The target is the anti-sigma factor antagonist of a Nitrospinota bacterium.

Target sequence: MSSSKKARDTLTPLFQANNKAIIVDLSGVSCIDSSGIATLVEGLQWSHSSQNKFRLVSLTPGVKDVFEIARLLTVFEVFDTKEEALVN

Starting antibody Fv, numbered sequentially along each chain: VH: EVQLVESGGGLVQPGGSLRLSCAASGYTISDDAVHWVRQAPGKGLEWVGMIDPKDGITRFNPNFKDRFTISADTSKNTAYLQMNSLRAEDTAVYYCATSTYFLSPLEYWGQGTLVTVSS VL: DIQMTQSPSSLSASVGDRVTITCKSSQSVYDSEFSINYLAWYQQKPGKAPKLLIYWGFLPDSGVPSRFSGSGSGTDFTLTISSLQPEDFATYYCQQSLSTPWTFGQGTKVEIK

The predicted pose of the binder on its target:
Amino acid sequence: MSSSKKARDTLTPLFQANNKAIIVDLSGVSCIDSSGIATLVEGLQWSHSSQNKFRLVSLTPGVKDVFEIARLLTVFEVFDTKEEALVN
Amino acid sequence: EVQLVESGGGLVQPGGSLRLSCAASGYTISDDAVHWVRQAPGKGLEWVGMIDPKDGITRFNPNFKDRFTISADTSKNTAYLQMNSLRAEDTAVYYCATSTYFLSPLEYWGQGTLVTVSS
Amino acid sequence: DIQMTQSPSSLSASVGDRVTITCKSSQSVYDSEFSINYLAWYQQKPGKAPKLLIYWGFLPDSGVPSRFSGSGSGTDFTLTISSLQPEDFATYYCQQSLSTPWTFGQGTKVEIK
């Protein structure tokens, strides 16, 4: 199942809302493609331009593998759990 | 700690050859592309070319394609720049640097090695 | 080939000034597949290797002071130093990595009065 399209569809409306933080739960995402990565990069751009938080939680092994190859683990704020992402 | 150390620079006569080495530590060079960038005295930066050590594919600035080659020895964690038919205008500090193909910034740089081409 | 043009070629400024350097590319460096501008900024001090400051046009590298920021998209990019410090005397380069050959701007030399 392509989970990257689902992640993009979930995130796009949130960027347009006036939120102070977006925490993205990726536990249901088994793989991610270039369009999914692009959506996450747009969230990072939103975070930087708005000085609000954009955080990822619960990366699956498949997503972690992609992130490691592309060197994205150091680009995003990544946490194991939502609770960890909220206290920071 | 990621480190890149260039070596092999020195004085060479026009028409001569020189091989530069870029020894990497703190990471495995097969994970990232290795680039060569040069800087002539008082001038700006010029990209020479790159190698992806995983598959051995190289890319060159067309200005150097026929005279320079780039190779890597993953067992030694080292990349090489072979320079042939050297000219006075090749006088420069030569840096090696790394990037991932996807992210493309030159994040880690060596200290540079000076190549002087003079009679 | 994508040509990179920086402006100005040099400038003099006082400690505490806001400094702005622009970089224009002859073609867009935006990759719509990943939503990334393949544009980086480097600082180079005399006798030293270049140091990465900003990548993707806006994202600071680890350990880069917060006074450095990047903005822009497509063909037009800006590096801003919000309050110039004595250690910021250097030459700054933009660089595109969308396509080979990778190319640098000609550099902007920042001198502190």
């Amino acid at each position: 199942m392509s989970s990257s399209k689902k992640a993009r569809d979930t995130l796009t409306p949130l960027f347009q809302a006036n939120n102070k933080a977006i925490i993205v739960d990726l536990s249901g995402v088994s793989c991610i493609d270039s369009s999914g990565i692009a959506t996450l990069v747009e969230g990072l751009q939103w975070s930087h331009s708005s000085q609000n938080k954009f955080r990822l939680v619960s990366l699956t092994p498949g997503v972690k593998d992609v992130f490691e190859i592309a060197r994205l683990l150091t680009v995003f704020e990544v946490f194991d759990t939502k609770e960890e992402a909220l206290v920071n | 700690e990621v480190q890149l150390v260039e070596s092999g620079g020195g004085l060479v006569q026009p028409g001569g050859s020189l091989r530069l080495s870029c020894a990497a530590s703190g990471y495995t060079i097969s994970d990232d592309a290795v680039h060569w960038v040069r800087q002539a005295p008082g001038k700006g930066l010029e990209w020479v070319g790159m190698i992806d050590p995983k598959d051995g594919i190289t890319r060159f600035n067309p200005n150097f394609k026929d005279r320079f080659t780039i190779s890597a020895d993953t067992s030694k964690n080292t990349a090489y720049l072979q320079m042939n038919s050297l000219r006075a205008e090749d006088t420069a500090v030569y840096y090696c640097a790394t990037s991932t193909y996807f992210l493309s910034p030159l994040e880690y740089w060596g200290q540079g090695t000076l190549v002087t081409v003079s009679s | 080939d994508i040509q990179m043009t920086q402006s100005p070629s040099s400038l003099s400024a006082s400690v505490g000034d806001r400094v702005t350097i622009t970089c224009k590319s002859s073609q867009s460096v935006y990759d719509s597949e990943f939503s990334i501008n393949y544009l980086a900024w480097y600082q180079q001090k005399p006798g030293k290797a270049p140091k990465l400051l900003i990548y993707w046009g806006f994202l600071p590298d680890s350990g880069v002071p917060s006074r450095f920021s990047g903005s822009g998209s497509g063909t037009d990019f800006t590096l801003t130093i919000s309050s110039l410090q004595p250690e910021d005397f250097a030459t700054y380069y933009c660089q595109q990595s969308l396509s080979t050959p990778w190319t640098f701007g000609q550099g902007t030399k920042v001198e502190i009065k």

All structures and binding outcomes here are predictions from modelled interfaces, not measurements.

## Light-chain F34L

Light-chain Phe34, in CDR-L1, rests against target Ser34 and Ile37. Replacing it with leucine is predicted to be damaging, and the starting design remains the running best. The mutant has no reliable docked structure, but a smaller, branched side chain may cover this helical surface less well than a flat ring.

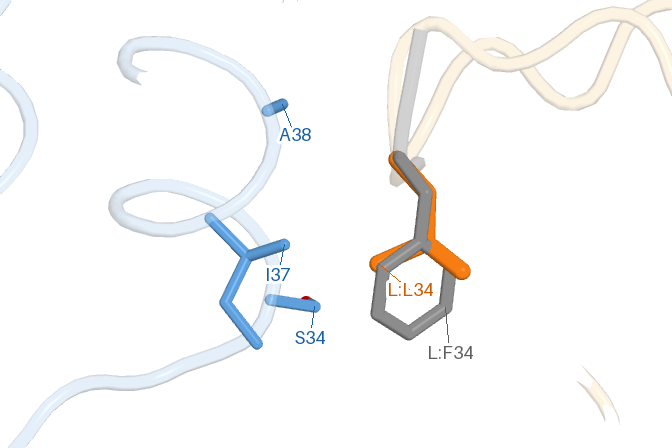
Light-chain F34L beside target Ser34, Ile37 and Ala38, with the old side chain gray, the new one orange and target residues blue. Each close-up shows one of several predicted models, with close polar atoms joined by dashes; the text follows the consensus of the predictions, so the two can differ.

## Light-chain F34Y

F34Y adds a hydroxyl to the same ring over target Ser34 and Ile37. The mutation is predicted to be advantageous and enters the running best. Tyrosine keeps both contacts, consistent with a preference for an aromatic ring, although no new contact explains the gain.

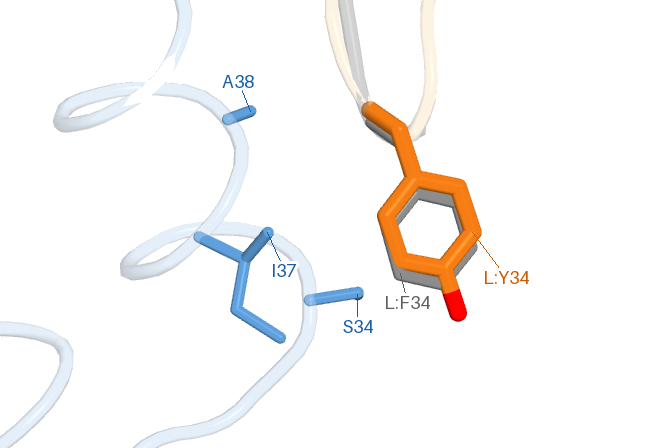
Light-chain F34Y beside target Ser34, Ile37 and Ala38.

## Light-chain F58L

In CDR-L2, leucine replaces light-chain Phe58, which lies across target Leu44, Gln45 and His48. This is predicted to be severely damaging. The mutant cannot be placed with confidence; leucine probably lacks the breadth to span these residues across a turn of helix.

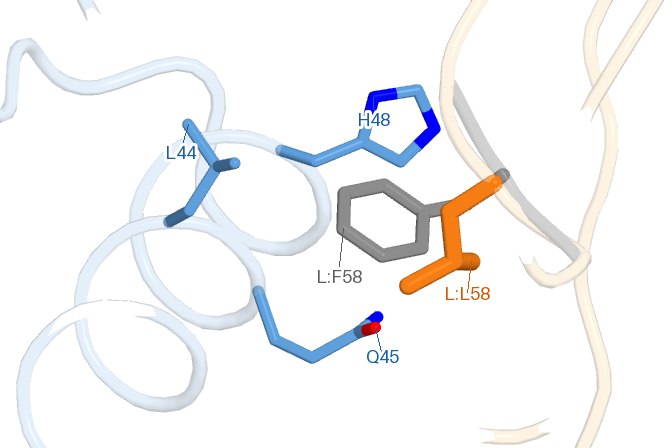
Light-chain F58L, overlaid on the earlier pose, with target Leu44, Gln45 and His48.

## Heavy-chain D32E with light-chain F58L/L59I

D32E lengthens heavy-chain Asp32, the CDR-H1 residue that forms a salt bridge with target Arg71. F58L/L59I alters two light-chain neighbours that share target Leu44, with Phe58 also reaching Gln45 and His48. The combination is predicted to be highly damaging and yields no dependable pose. F58L could account for this alone, so the other two mutations cannot be judged.

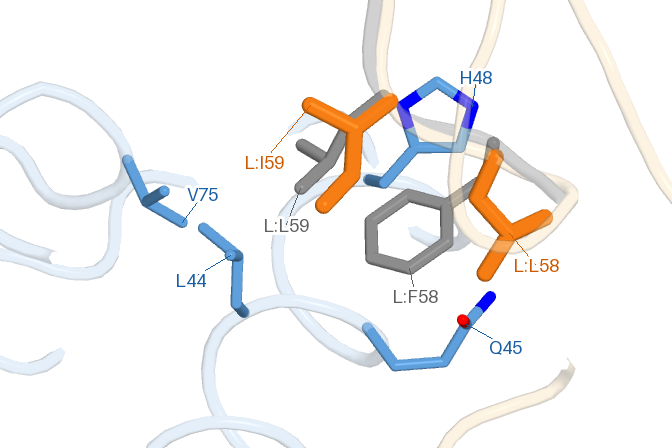
Light-chain F58L/L59I, overlaid on the earlier pose, with target Leu44, Gln45, His48 and Val75.

## Light-chain S35G/Y55I/L59I

Three light-chain residues change: Ser35, which meets target Ala38 and hydrogen-bonds to Glu42; framework Tyr55, which grazes target Val75; and Leu59, which contacts target Leu44. Together the mutations are predicted to be very damaging, and no convincing complex emerges. Glycine removes a hydroxyl and may loosen CDR-L1, but its share of the loss is unknown.

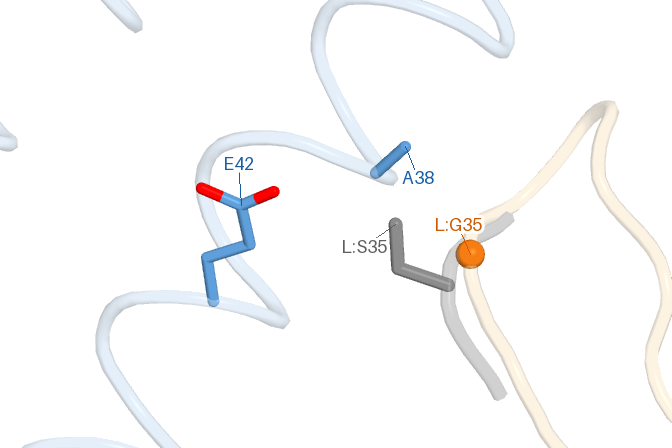
Light-chain S35G beside target Ala38 and Glu42.

## Heavy-chain S30T/S104R with light-chain P60T

This mutant changes heavy-chain Ser30 in CDR-H1, heavy-chain Ser104 in CDR-H3 and light-chain Pro60 in CDR-L2, none of which consistently touches the target. It is predicted to be strongly advantageous, and all three mutations join the running best. The new residues make no lasting contact either, leaving the gain unexplained. They may adjust the loops that carry the contacting residues, but none can be credited individually.

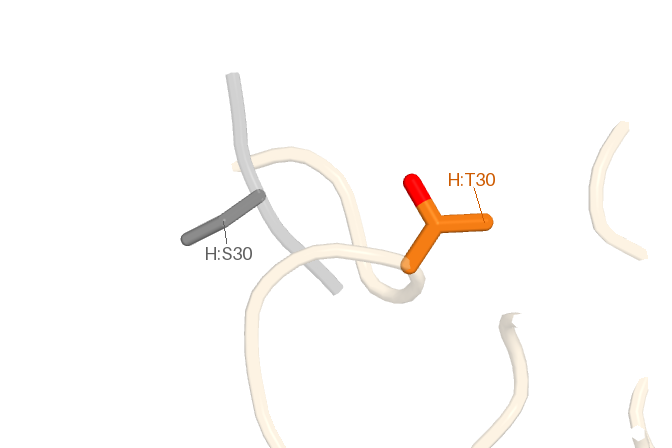
Heavy-chain S30T, with the old binder overlaid on the new pose and no target residue near enough to draw.

## Heavy-chain F102Y

Heavy-chain Phe102, in CDR-H3, sits against target Ile37, Ala70 and Leu72. Tyrosine here is predicted to be damaging, so phenylalanine stays. Only the Ala70 contact survives, which suggests that this nonpolar patch accommodates a hydroxyl poorly: burying a polar group is costly unless it finds a hydrogen-bonding partner.

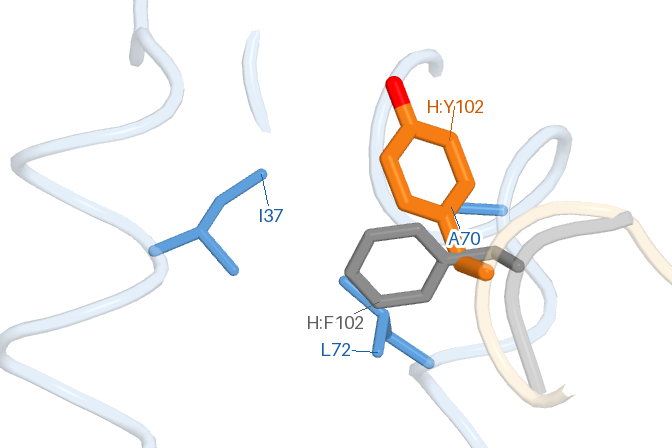
Heavy-chain F102Y beside target Ile37, Ala70 and Leu72.

## Heavy-chain T100D with light-chain F58L/L59I

T100D puts an acid in place of heavy-chain Thr100, a CDR-H3 residue lying against target Arg71, while F58L/L59I again changes the light-chain pair covering target Leu44, Gln45 and His48. The predicted effect is severely damaging. Without a trustworthy pose, any pairing of the aspartate with Arg71 is unknown, and loss of the Phe58 ring may be explanation enough.

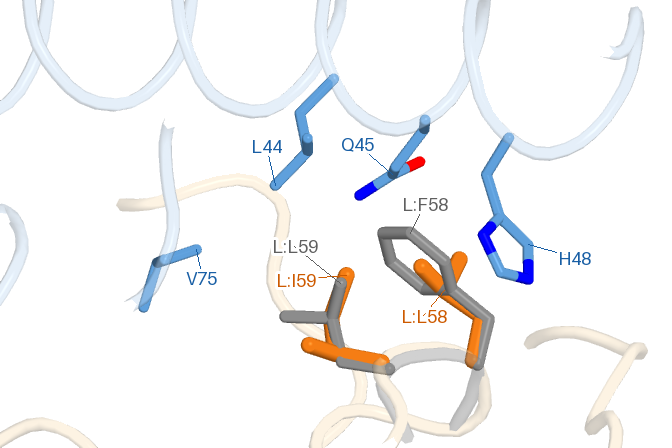
Light-chain F58L/L59I beside target Leu44, Gln45, His48 and Val75.

## Heavy-chain T30S/I57T with light-chain V29I

Heavy-chain Thr30 reverts to serine, alongside changes to heavy-chain Ile57 in CDR-H2 and light-chain Val29 in CDR-L1. None holds a persistent target contact. The set is predicted to be highly damaging, and the binding geometry becomes uncertain. Contacts offer no explanation; altered loop support is possible, but the reversion cannot be singled out.

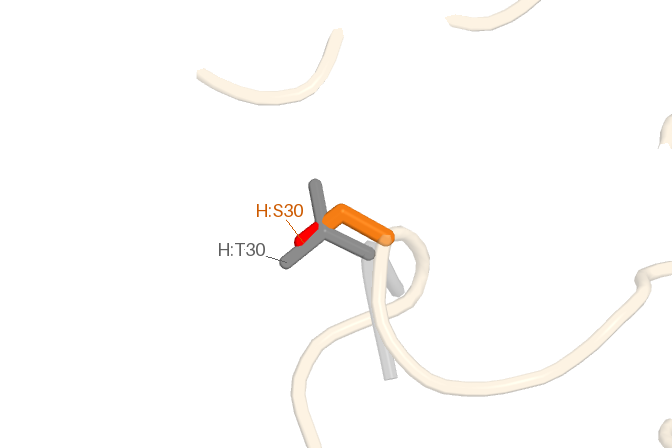
Heavy-chain T30S, overlaid on the earlier pose, with no target residue near enough to draw.

## Light-chain F58W

F58W enlarges the light-chain ring that covers target Leu44, Gln45 and His48. Tryptophan is predicted to be damaging. It retains all three contacts and adds a hydrogen bond to Gln45, but light-chain Ser35 loses its contact with target Ala38. The larger ring may disturb the fit elsewhere, and together with F58L this points to a site sized for phenylalanine.

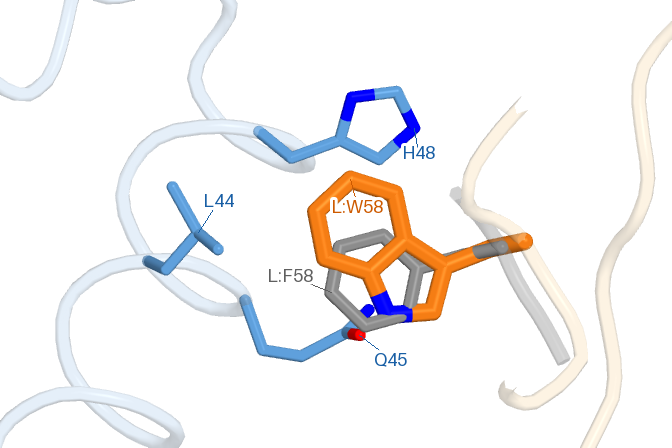
Light-chain F58W beside target Leu44, Gln45 and His48.

## Heavy-chain D31N with light-chain Y34S/S35D

D31N neutralizes heavy-chain Asp31, in CDR-H1, which brushes target Arg71. Y34S/S35D removes the light-chain ring over target Ser34 and Ile37 and replaces the serine facing target Ala38 and Glu42. This mutant is predicted to be very damaging, with no well-defined complex. Lost aromatic packing and repulsion between the new aspartate and Glu42 are both plausible causes.

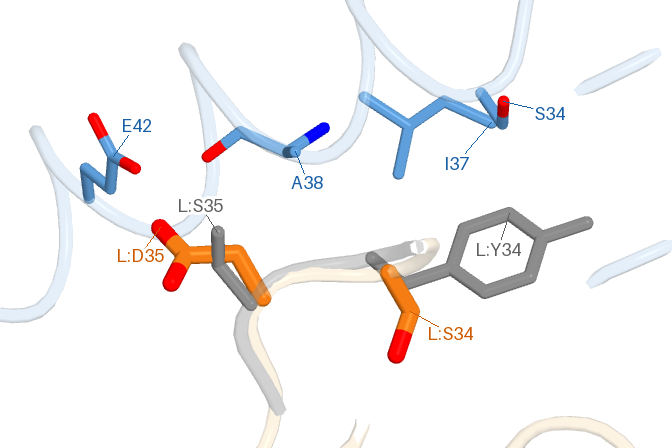
Light-chain Y34S/S35D, overlaid on the earlier pose, with target Ser34, Ile37, Ala38 and Glu42.

## Light-chain Y34F

Light-chain Tyr34, still against target Ser34 and Ile37, returns to phenylalanine. The reversion is predicted to be tolerated, with essentially no change, and the running best keeps tyrosine. Both contacts persist. The ring thus seems to be the important feature, since the hydroxyl's earlier advantage is not evident in this background.

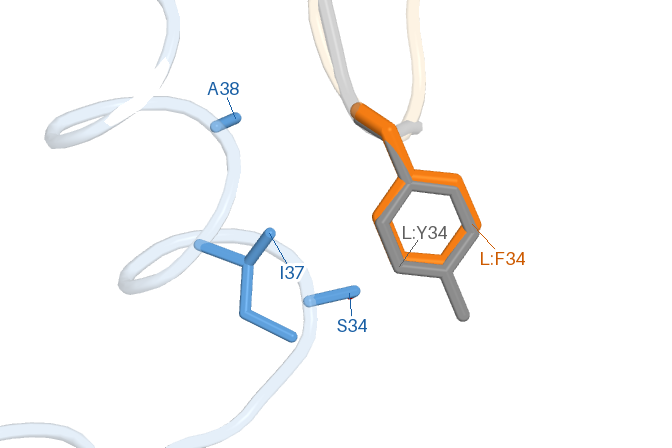
Light-chain Y34F beside target Ser34, Ile37 and Ala38.

## Light-chain Y55D

Light-chain Tyr55 now skims target Thr74 and Val75 from the framework. Aspartate in its place is predicted to be severely damaging. It makes no consistent target contact, although the backbone of light-chain Gly70 gains a hydrogen bond to target His48. So large a loss from such slight contacts suggests that tyrosine supports the neighbouring loops.

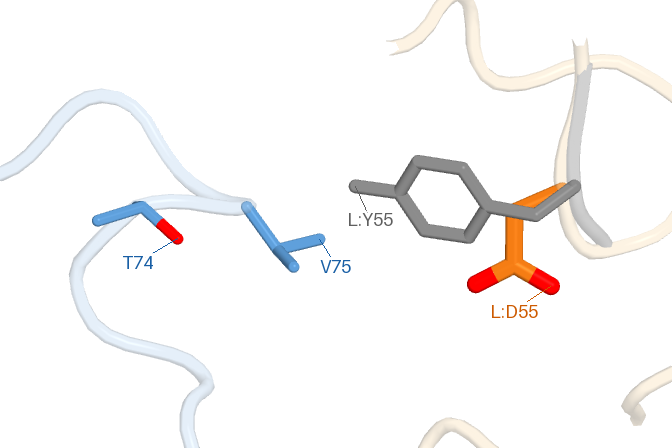
Light-chain Y55D beside target Thr74 and Val75.

## Light-chain E33Y/S35R/L59I

Bulkier residues replace light-chain Glu33, which touches target Ser34, and light-chain Ser35, which engages target Ala38 and Glu42; L59I reshapes the side chain against target Leu44. The predicted result is highly damaging, and the mutant finds no reliable pose. Arginine could in principle pair with Glu42 but may be too long for the space serine occupies, though its effect is not isolated.

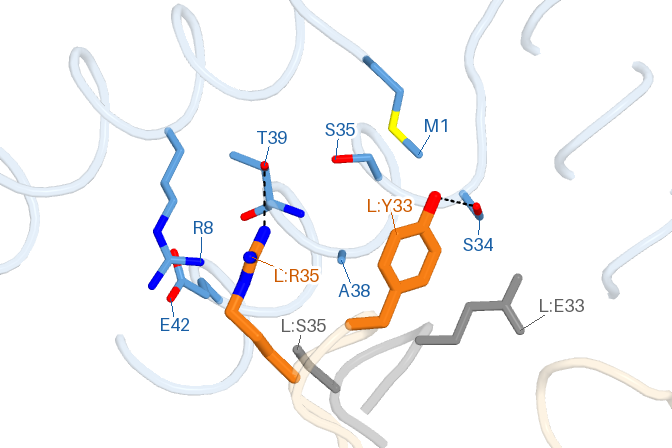
Light-chain E33Y/S35R with nearby target residues, including Ser34, Ala38 and Glu42.

## Heavy-chain T100A

T100A trims the CDR-H3 threonine against target Arg71 to a single methyl group. The mutation is predicted to be advantageous and is carried into the running best. Alanine keeps the Arg71 contact, and the light-chain Gly70 backbone gains a hydrogen bond to target His48. A smaller residue may let the antibody settle more favorably; the new bond is no guarantee of improvement, since it also appears with Y55D.

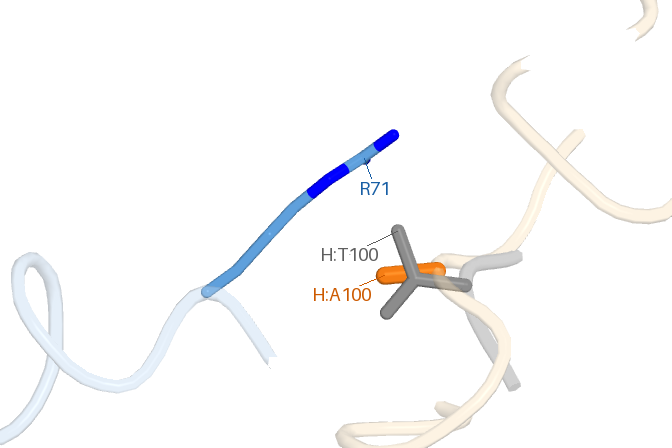
Heavy-chain T100A beside target Arg71.

## Light-chain S35P/Y55F/W56T

These mutations affect light-chain Ser35, against target Ala38 and Glu42; light-chain Tyr55, at the edge of target Thr74 and Val75; and light-chain Trp56, in CDR-L2, over target Val41 and Val75. They are predicted to be very damaging.

Pro35 touches target Arg8, Ala38 and Glu42 but loses the hydrogen bond, while Phe55 only grazes Val75 and Thr56 scarcely reaches Val41. The antibody shifts, bringing heavy-chain Tyr101 onto target Ser34, Ile37 and Ala70. Heavy-chain Phe102 leaves target Ala70 and Leu72, and heavy-chain Asp31 loses a backbone hydrogen bond to target Arg71. The original light-chain residues probably help hold the heavy chain in position too.

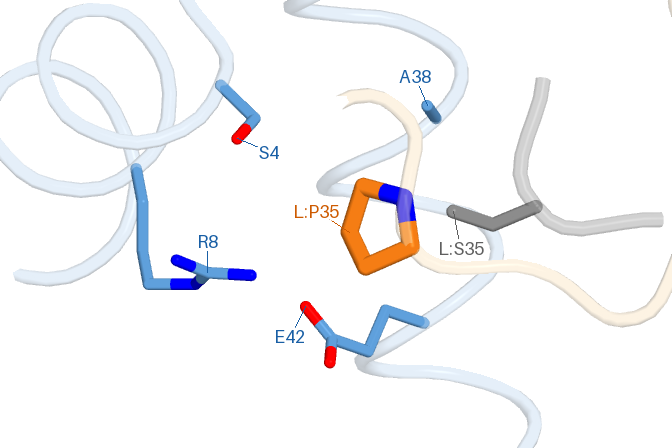
Light-chain S35P beside target Ser4, Arg8, Ala38 and Glu42.

## Light-chain Y55P

Proline replaces light-chain Tyr55, whose contact with target Thr74 and Val75 is marginal. This is predicted to be severely damaging, and no credible pose results. Proline removes the ring and constrains the backbone, so the outcome, like that of Y55D, fits a structural role for tyrosine.

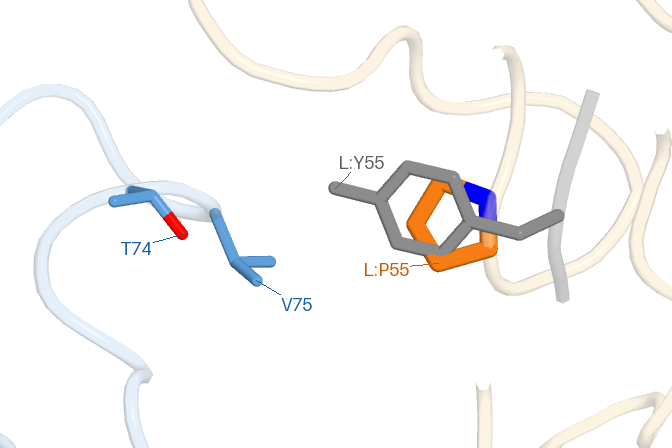
Light-chain Y55P beside target Thr74 and Val75.

## The final design and the target's preferences

The best design overall carries heavy-chain S30T/T100A/S104R and light-chain F34Y/P60T. Together these are predicted to be strongly advantageous over the start, and the interface is modelled with confidence.

Final sequence: VH: EVQLVESGGGLVQPGGSLRLSCAASGYTITDDAVHWVRQAPGKGLEWVGMIDPKDGITRFNPNFKDRFTISADTSKNTAYLQMNSLRAEDTAVYYCATSAYFLRPLEYWGQGTLVTVSS VL: DIQMTQSPSSLSASVGDRVTITCKSSQSVYDSEYSINYLAWYQQKPGKAPKLLIYWGFLTDSGVPSRFSGSGSGTDFTLTISSLQPEDFATYYCQQSLSTPWTFGQGTKVEIK

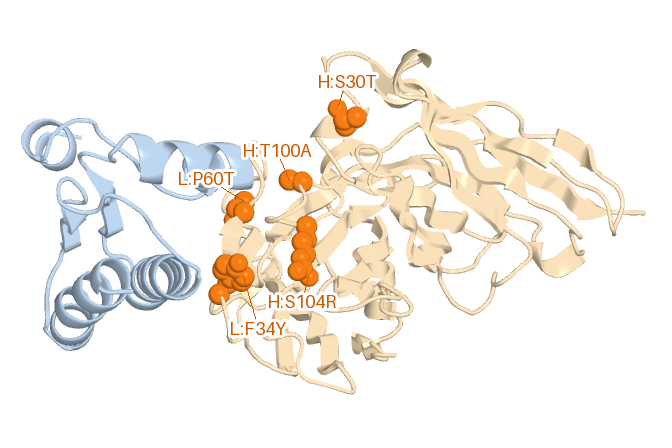
The final complex, with the target pale blue, the binder pale orange and side chains that differ from the start as orange spheres.

The predictions favor aromatic side chains matched closely to the target's helical surface. On the light chain, that means tyrosine or phenylalanine at 34 over target Ser34 and Ile37, and phenylalanine at 58 across target Leu44, Gln45 and His48. Light-chain Ile36 and Trp56 cover target Val41, with the tryptophan extending to Val75, while heavy-chain Phe102 supplies a nonpolar ring for target Ala70 and Leu72.

The favored polar contacts centre on target Arg71, which takes a salt bridge from heavy-chain Asp32 and a backbone hydrogen bond from Asp31, with heavy-chain Leu103 and a small Ala100 alongside. Light-chain Glu33, Ser35 and Gly70 hydrogen-bond to target Ser34, Glu42 and His48, respectively.

The predictions disfavor leucine at light-chain 34 or 58, tryptophan at light-chain 58, tyrosine at heavy-chain 102, and aspartate or proline at light-chain 55. Replacing light-chain Ser35 or Leu59 also fares poorly, though only combined mutants test this. Beyond the direct contacts, the predictions favor keeping heavy-chain Thr30 and Arg104 with light-chain Thr60 as a set.